# An antibody Fv against a helix-turn-helix protein from Priestia

The target is a helix-turn-helix domain-containing protein from Priestia, and the sequence used here may be a single domain of it.

Target sequence: MFRRKVMLTINYGRCLLQDHLDRHRMSQARLSELSGVNRKLINDYIHHRKYMTLVTAVRISIVLNVTPLDLYEWTK

Starting antibody Fv, heavy and light variable domains: VH: EVQLEQSGAELMKPGASVKISCKATGYSFTLNQIEWIKQRPGHSLEWIGEIRLLNDDTYYNEKVKGKVTFTADASSNTAYMQLSSLTSEDSAVYYCARSYSGVSYWGQGTTLTVSS VL: DIELTQSPATLSVTPGDSVSLSCRASQSVRSFLHWYQQKSHESPRLLIKYASTLLSGIPSRFSGSGSGTDFTLSINSVETEDFGVYFCQQMRKLVVTFGGGTKLDIK

The site on the target includes the helical residues Asp19, His20, Arg23, His24, Ile62 and Asp70. Loops contribute Leu16, Arg25 and the stretch from Asn65 to Thr67, while strands contribute Arg14 and Glu73.

All structures and binding effects described here are computed predictions, not experimental findings. Each mutant is built on, and compared with, the best design so far, called the template. Antibody residues are marked heavy or light and numbered sequentially along each chain; residues without a chain name belong to the target.

## The light-chain loops and their heavy-chain partners

What happens with glutamate in place of light Met91?

Result: The mutant is predicted to bind more tightly and becomes the template. In CDR-L3, the methionine only packs against target Arg23. Glutamate keeps that packing and adds a salt bridge, joining heavy Glu35 and heavy Glu50 around the arginine, and this charge pairing probably accounts for the gain. Elsewhere, a hydrogen bond to Asn65 passes from the backbone of heavy Leu31 to heavy Asn32.

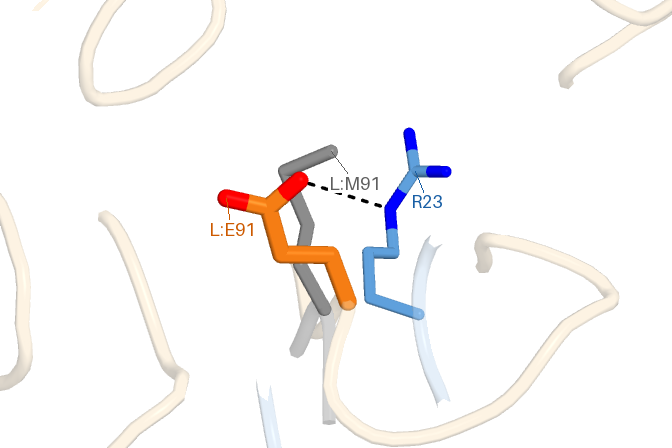
Glutamate in place of light Met91 beside target Arg23, with the old side chain gray, the new one orange and target residues blue. Each close-up shows one of several predicted models, with close polar atoms joined by dashes; the text follows the consensus of the predictions, so the two can differ.

How does the design respond to tryptophan in place of heavy Asp57, together with lysine in place of light Tyr50?

Result: It ranks far lower, so the template stays. Heavy Asp57 in CDR-H2 forms a salt bridge with Arg25, and light Tyr50 in CDR-L2 lies against His20 and Asp70. The replacements remove a complementary charge and an aromatic surface at once. The mutant cannot be placed reliably on the target, and either change could be responsible.

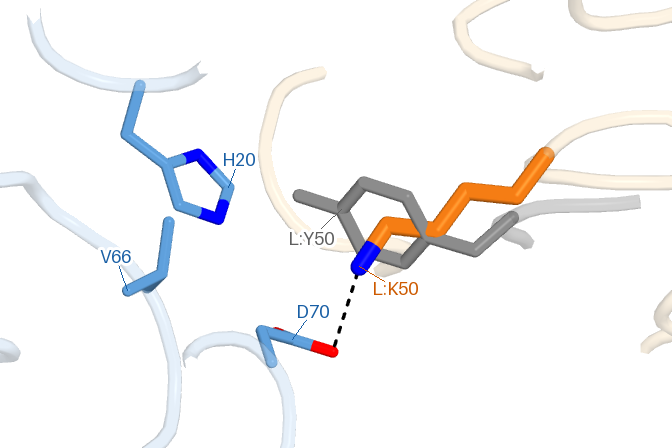
Lysine in place of light Tyr50, with target His20, Val66 and Asp70.

What does phenylalanine do in place of heavy Tyr100?

Result: It is predicted to weaken binding and is not kept. This CDR-H3 tyrosine rests on Asn65, Val66 and Thr67. Phenylalanine, which lacks only the hydroxyl, stays on Asn65 and Val66 but leaves Thr67. The bonds from heavy Asn32 to Asn65 and from heavy Asp57 to Arg25 also disappear. A wholly nonpolar ring may be a poorer match for this partly polar loop.

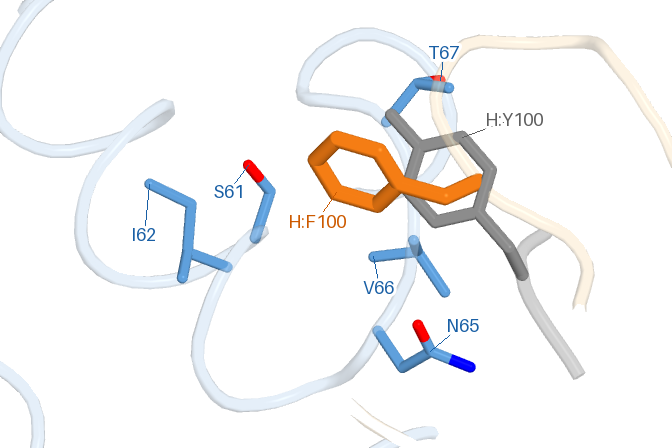
Phenylalanine in place of heavy Tyr100, with target Asn65, Val66 and Thr67 among the residues shown.

What about proline in place of light Phe32 and isoleucine in place of light Tyr50?

Result: The pair underperforms badly in silico and is dropped. Light Phe32 in CDR-L1 covers Leu16, Asp19 and His20, while light Tyr50 meets His20 and Asp70. Both rings are lost, and proline also restricts the backbone, which could reshape the loop. With no dependable model of the complex, these effects cannot be separated.

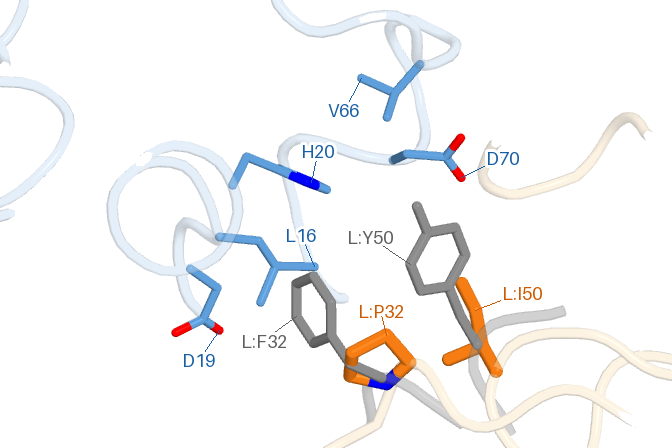
Proline in place of light Phe32 and isoleucine in place of light Tyr50, with target Leu16, Asp19, His20, Val66 and Asp70.

## Facing the target helix from Asp19 to His24

How does glutamine fare in place of heavy Glu50?

Result: The mutant is predicted to bind much more weakly, and the glutamate stays. This CDR-H2 residue forms a salt bridge with Arg23, whereas glutamine only grazes it. Heavy Glu35 loses its own bridge to Arg23, and heavy Asn32 its bond to Asn65. Since glutamine is nearly the same shape as glutamate, the negative charge is probably what matters.

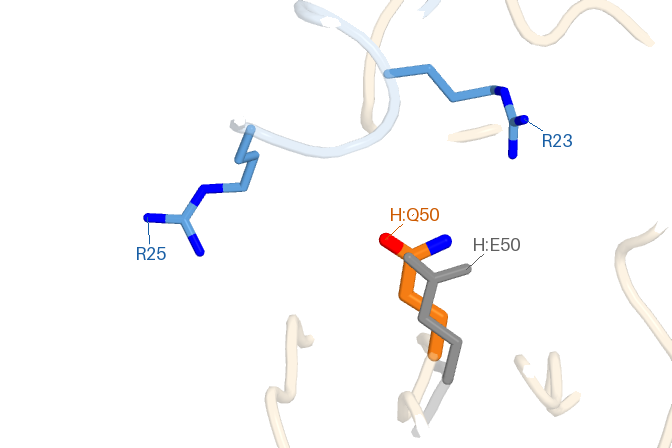
Glutamine in place of heavy Glu50, with target Arg23 and Arg25.

What is the effect of tryptophan in place of light Phe32?

Result: This mutant is far inferior by the score and is set aside. Tryptophan still packs against Asp19 and His20 but loses Leu16. Heavy Gln33 gains contact with Asn65, and light Glu91 a backbone hydrogen bond to Arg23. However, the salt bridges from heavy Asp57 to Arg25 and light Lys49 to Asp70 break, as does the backbone bond from heavy Ser101 to Asn65. Such scattered changes suggest that the larger ring shifts the whole Fv.

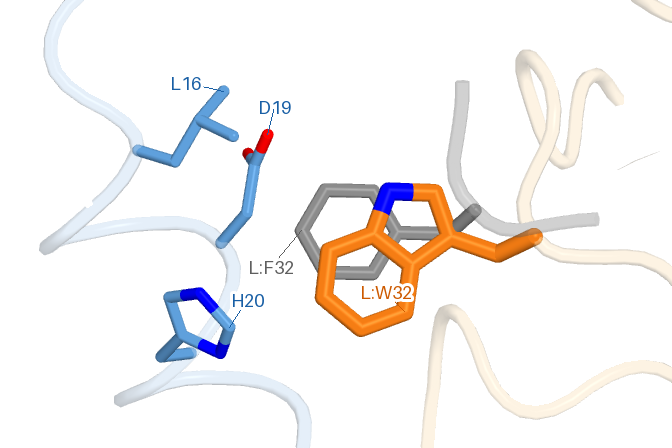
Tryptophan in place of light Phe32, with target Leu16, Asp19 and His20.

What follows from isoleucine in place of heavy Gln33?

Result: The mutant ranks lower, leaving the template unchanged. In the template, this CDR-H1 glutamine only brushes Arg23, His24 and Asn65. Isoleucine packs against Asn65 but cannot hydrogen-bond through its side chain. Heavy Arg52 gains a bond to the His24 backbone while coming close to the like charge of Arg23, and the heavy Asn32 and heavy Asp57 bonds are lost. These polar surroundings may suit an amide better than a branched hydrocarbon.

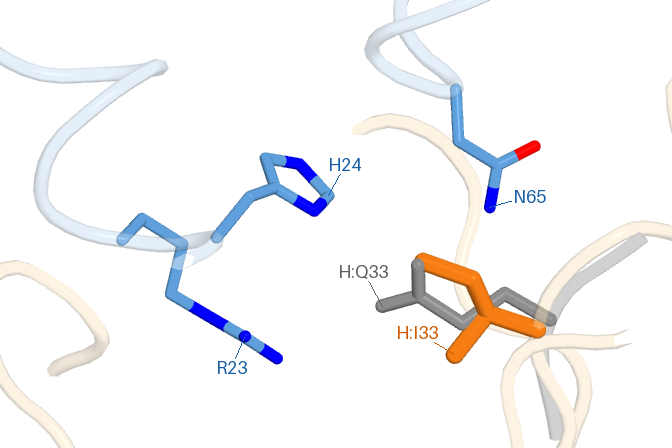
Isoleucine in place of heavy Gln33, with target Arg23, His24 and Asn65.

## CDR-H3 and CDR-L3

What happens with lysine in place of heavy Tyr100?

Result: Weaker binding is predicted, and the tyrosine remains. Where the ring spans Asn65, Val66 and Thr67, lysine packs against Val66 alone. A flexible, charged chain probably stands in poorly for a flat ring beside Asn65.

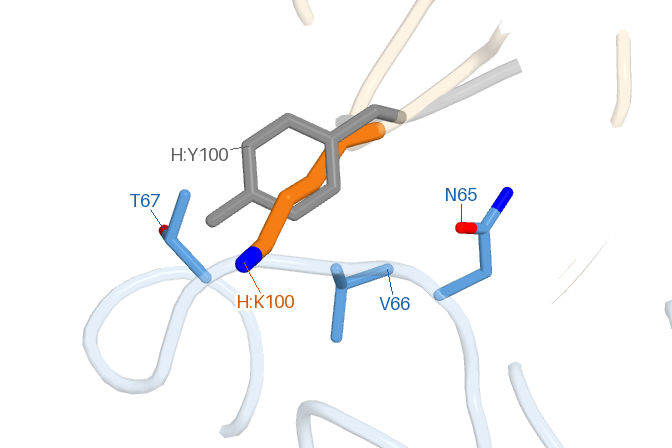
Lysine in place of heavy Tyr100, with target Asn65, Val66 and Thr67.

How does threonine do in place of light Arg92?

Result: It underperforms in silico and is not carried forward. This CDR-L3 arginine forms a salt bridge with Asp19 in the starting design, though in the current template it only skims Asp19 and Arg23. Threonine makes similarly faint contact, so local packing explains little. Elsewhere, light Phe32 leaves Leu16, the heavy Asn32 and heavy Asp57 bonds break, and heavy Arg52 approaches Arg23 and bonds to the His24 backbone. A positive charge near Asp19 may help position the antibody even without close contact.

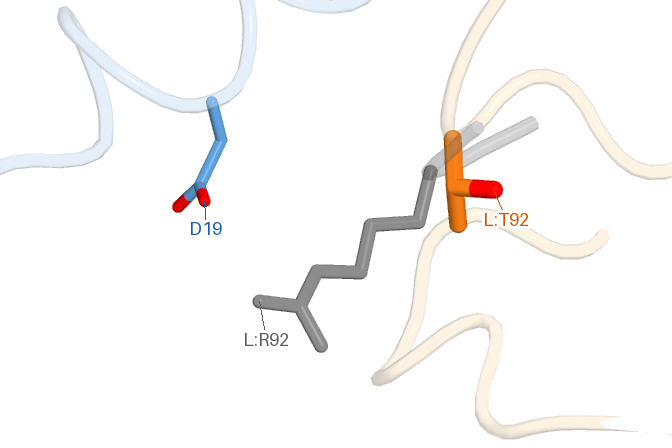
Threonine in place of light Arg92, with target Asp19.

What does histidine do in place of heavy Tyr100?

Result: The mutant ranks about level with the template, which is retained. Histidine keeps the packing on Asn65 but gives up Val66 and Thr67. New hydrogen bonds from heavy Arg98 to Asn65 and heavy Arg52 to the His24 backbone may compensate, although the heavy Asn32 bond goes. Covering the whole loop therefore seems unnecessary. Taken with phenylalanine and lysine, this suggests a preference for a ring that carries a polar group.

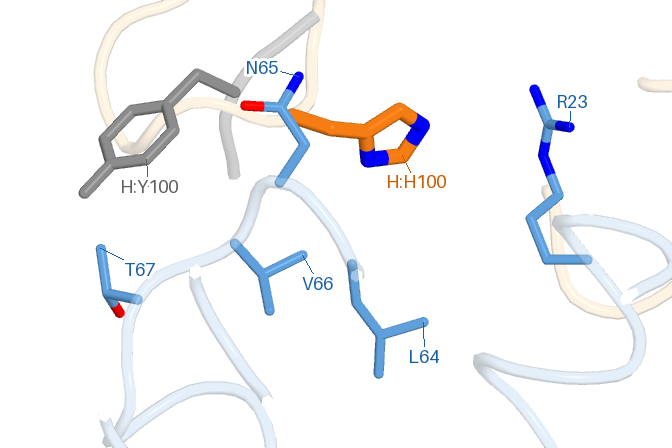
Histidine in place of heavy Tyr100, with target Arg23 and the stretch from Leu64 to Thr67.

And leucine in place of light Glu91?

Result: This replacement is predicted to weaken binding greatly, so glutamate is kept. Leucine forms no salt bridge and hardly reaches Arg23, and heavy Tyr100 also slips off Val66. Both methionine and leucine trail glutamate here, which supports the inference that Arg23 needs an acidic partner more than a hydrophobic one.

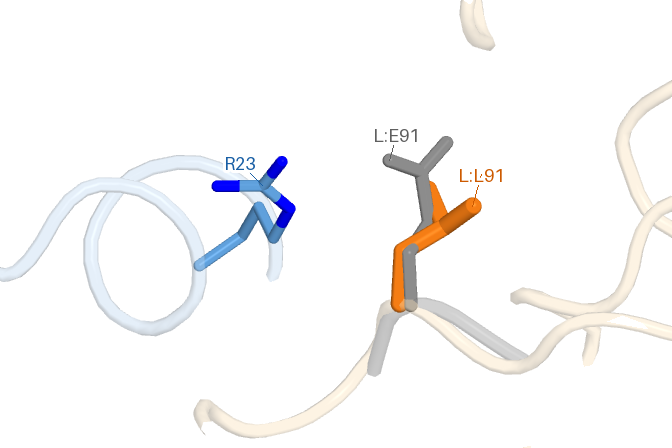
Leucine in place of light Glu91, with target Arg23.

## CDR-L1 and the heavy-chain loops

What comes of lysine in place of heavy Ser99, along with threonine in place of light Ser31?

Result: The mutant outperforms the template in silico, and both replacements are carried forward. In CDR-H3, lysine preserves the serine's backbone hydrogen bond to Asn65 but brings a positive charge near Arg23. In CDR-L1, threonine packs against Glu73, which serine scarcely touches. The heavy Asn32 bond to Asn65 is lost, so it appears dispensable. Threonine's extra methyl group may help, but neither replacement is tested alone, and the contacts show no clear benefit from lysine.

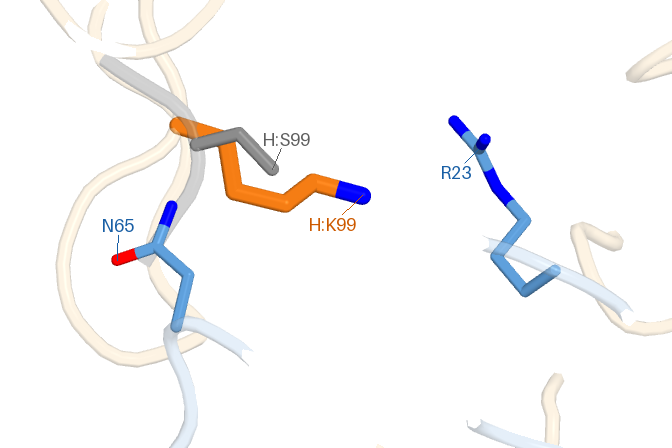
Lysine in place of heavy Ser99, with target Arg23 and Asn65.

How does the design fare with arginine in place of heavy Glu50 and leucine in place of light Phe32?

Result: It ranks far lower, and neither replacement is kept. In this template, heavy Glu50 forms salt bridges with both Arg23 and Arg25, so an arginine there would be expected to repel them. Leucine also removes the flat ring lying over Leu16, Asp19 and His20. The prediction settles on no trustworthy arrangement, leaving each replacement's share unknown.

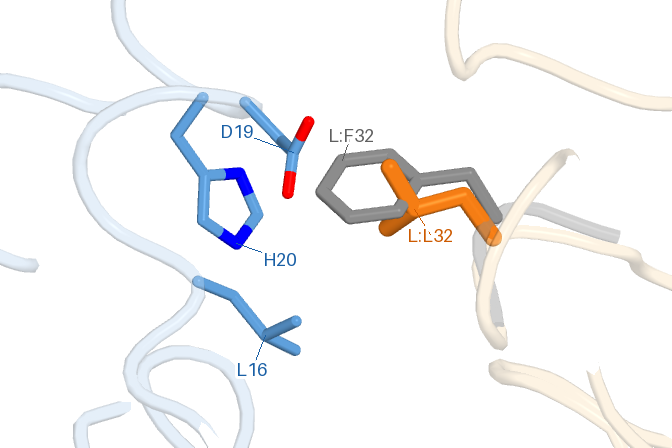
Leucine in place of light Phe32, with the mutant laid onto the template's pose beside target Leu16, Asp19 and His20.

What about glutamate in place of heavy Arg52 and serine in place of light Arg30?

Result: Predicted binding is essentially unchanged, and the template stands. In CDR-H2, glutamate exchanges the arginine's packing on His24 for a hydrogen bond to it and a salt bridge with Arg25. In CDR-L1, light Arg30 pairs with Asp19 but also packs against the like-charged Arg14. Serine gives up both the attraction and the repulsion, hydrogen-bonding to those residues instead. The replacements may each be neutral, or they may offset one another.

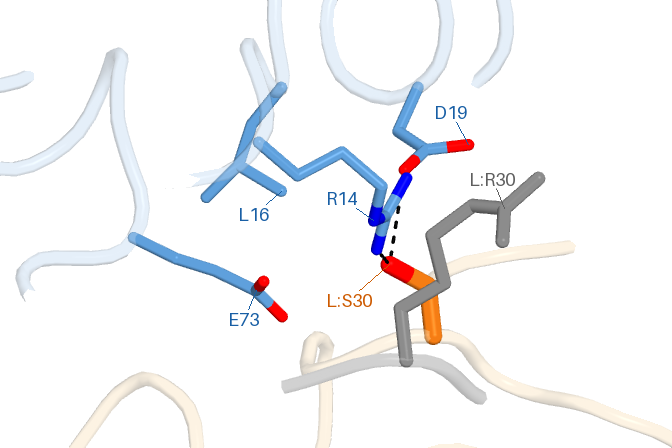
Serine in place of light Arg30, with target Arg14, Leu16, Asp19 and Glu73.

What is the effect of lysine in place of light Arg30?

Result: The mutant is inferior by the score, so arginine remains. Lysine retains the salt bridge with Asp19 and the like-charge contact with Arg14, and adds packing on Asp19. These contacts do not explain the decline, although they suggest that preserving charge alone is not enough.

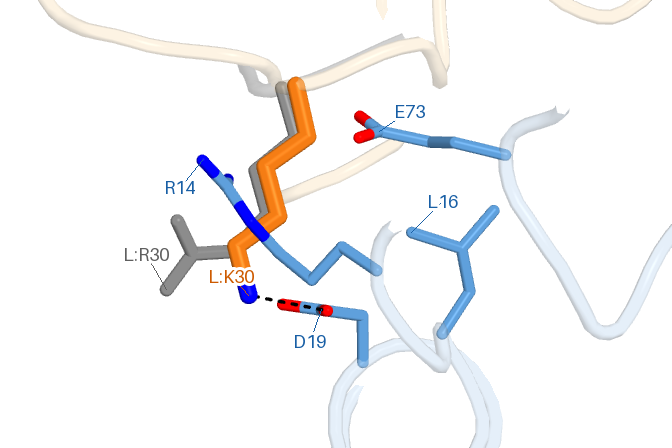
Lysine in place of light Arg30, with target Arg14, Leu16, Asp19 and Glu73.

## Around target Asn65, Arg25 and Asp19

What happens with phenylalanine in place of heavy Ser101?

Result: The replacement is predicted to strengthen binding, and this mutant becomes the template. The CDR-H3 serine holds Asn65 through a backbone hydrogen bond. Phenylalanine keeps it, adds a bond between the two backbones, and packs against Ile62, Asn65 and Val66. The gain plausibly comes from covering nonpolar surface that serine is too small to reach, while the main chain continues to anchor the loop.

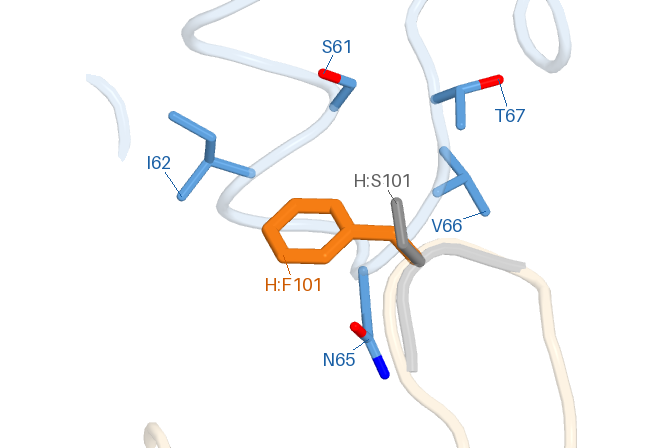
Phenylalanine in place of heavy Ser101, with target Ser61, Ile62, Asn65, Val66 and Thr67.

How does phenylalanine do in place of heavy Tyr59?

Result: The two designs rank about the same, and tyrosine is retained. Either ring packs against Arg25 from CDR-H2. Aromatic faces often lie well against arginine, and the hydroxyl appears to contribute little here.

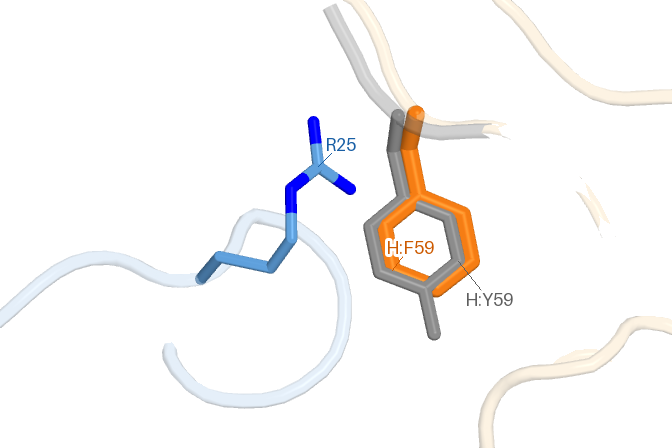
Phenylalanine in place of heavy Tyr59, with target Arg25.

What follows from valine in place of heavy Glu50 and lysine in place of light Arg92?

Result: The mutant is predicted to bind far more weakly and is discarded. Valine cannot reproduce the glutamate's salt bridges with Arg23 and Arg25. Lysine keeps the charge with which light Arg92 pairs with Asp19 in this template, but the modelled complex is too uncertain to show its contacts. The earlier glutamine mutant makes the missing acid a likely cause, though lysine may contribute.

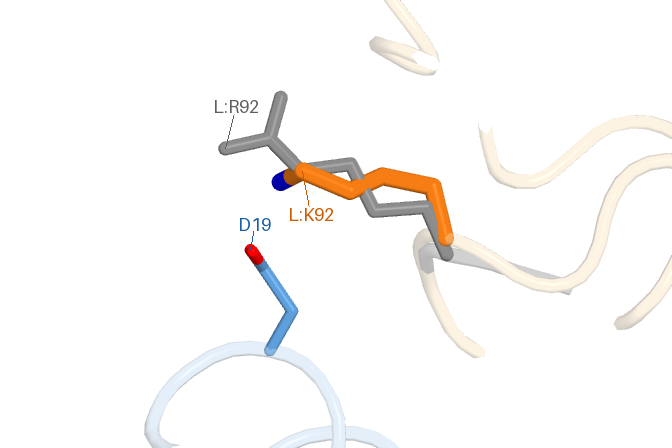
Lysine in place of light Arg92, with target Asp19.

## The interface as a whole

The best design carries glutamate in place of light Met91, threonine in place of light Ser31, lysine in place of heavy Ser99 and phenylalanine in place of heavy Ser101. It ranks far higher than the starting design, and its interface is predicted with confidence.

Final sequence: VH: EVQLEQSGAELMKPGASVKISCKATGYSFTLNQIEWIKQRPGHSLEWIGEIRLLNDDTYYNEKVKGKVTFTADASSNTAYMQLSSLTSEDSAVYYCARKYFGVSYWGQGTTLTVSS VL: DIELTQSPATLSVTPGDSVSLSCRASQSVRTFLHWYQQKSHESPRLLIKYASTLLSGIPSRFSGSGSGTDFTLSINSVETEDFGVYFCQQERKLVVTFGGGTKLDIK

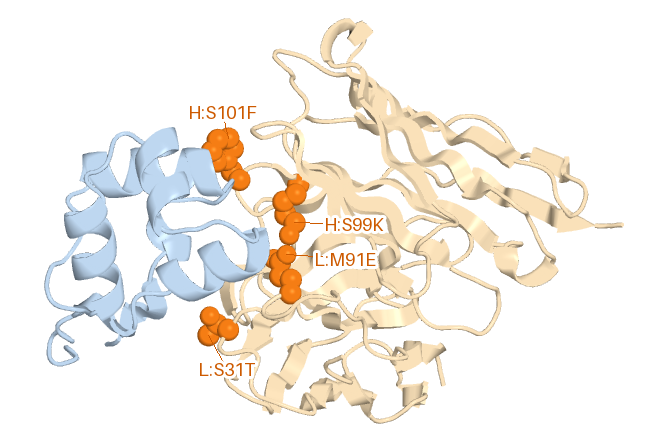
The final complex, with the target pale blue, the antibody pale orange and the side chains that differ from the start as orange spheres.

The predictions favor acidic side chains around target Arg23 and Arg25. Heavy Glu50 and light Glu91 have the clearest support, while heavy Glu35 and heavy Asp57 add modelled salt bridges. Beside Arg25, heavy position 59 accepts tyrosine or phenylalanine.

At the target's Asn65 loop, they favor backbone hydrogen bonds from CDR-H3 and phenylalanine at heavy position 101 to cover Ile62 and Val66. Glutamine is preferred to isoleucine at heavy position 33. A polar ring does best at heavy position 100, judging from mutants made before heavy Phe101 is introduced.

Around Leu16, Asp19 and His20, the predictions favor light Phe32, flanked by light Arg30 and light Arg92. Light Tyr50 and light Lys49 meet Asp70, though neither is tested alone. Heavy Lys99 and light Thr31 are supported only as a pair.

The changes to avoid, on this computed evidence, are removing the acid at heavy position 50 or light position 91, enlarging light Phe32, and assuming that lysine can stand in for arginine.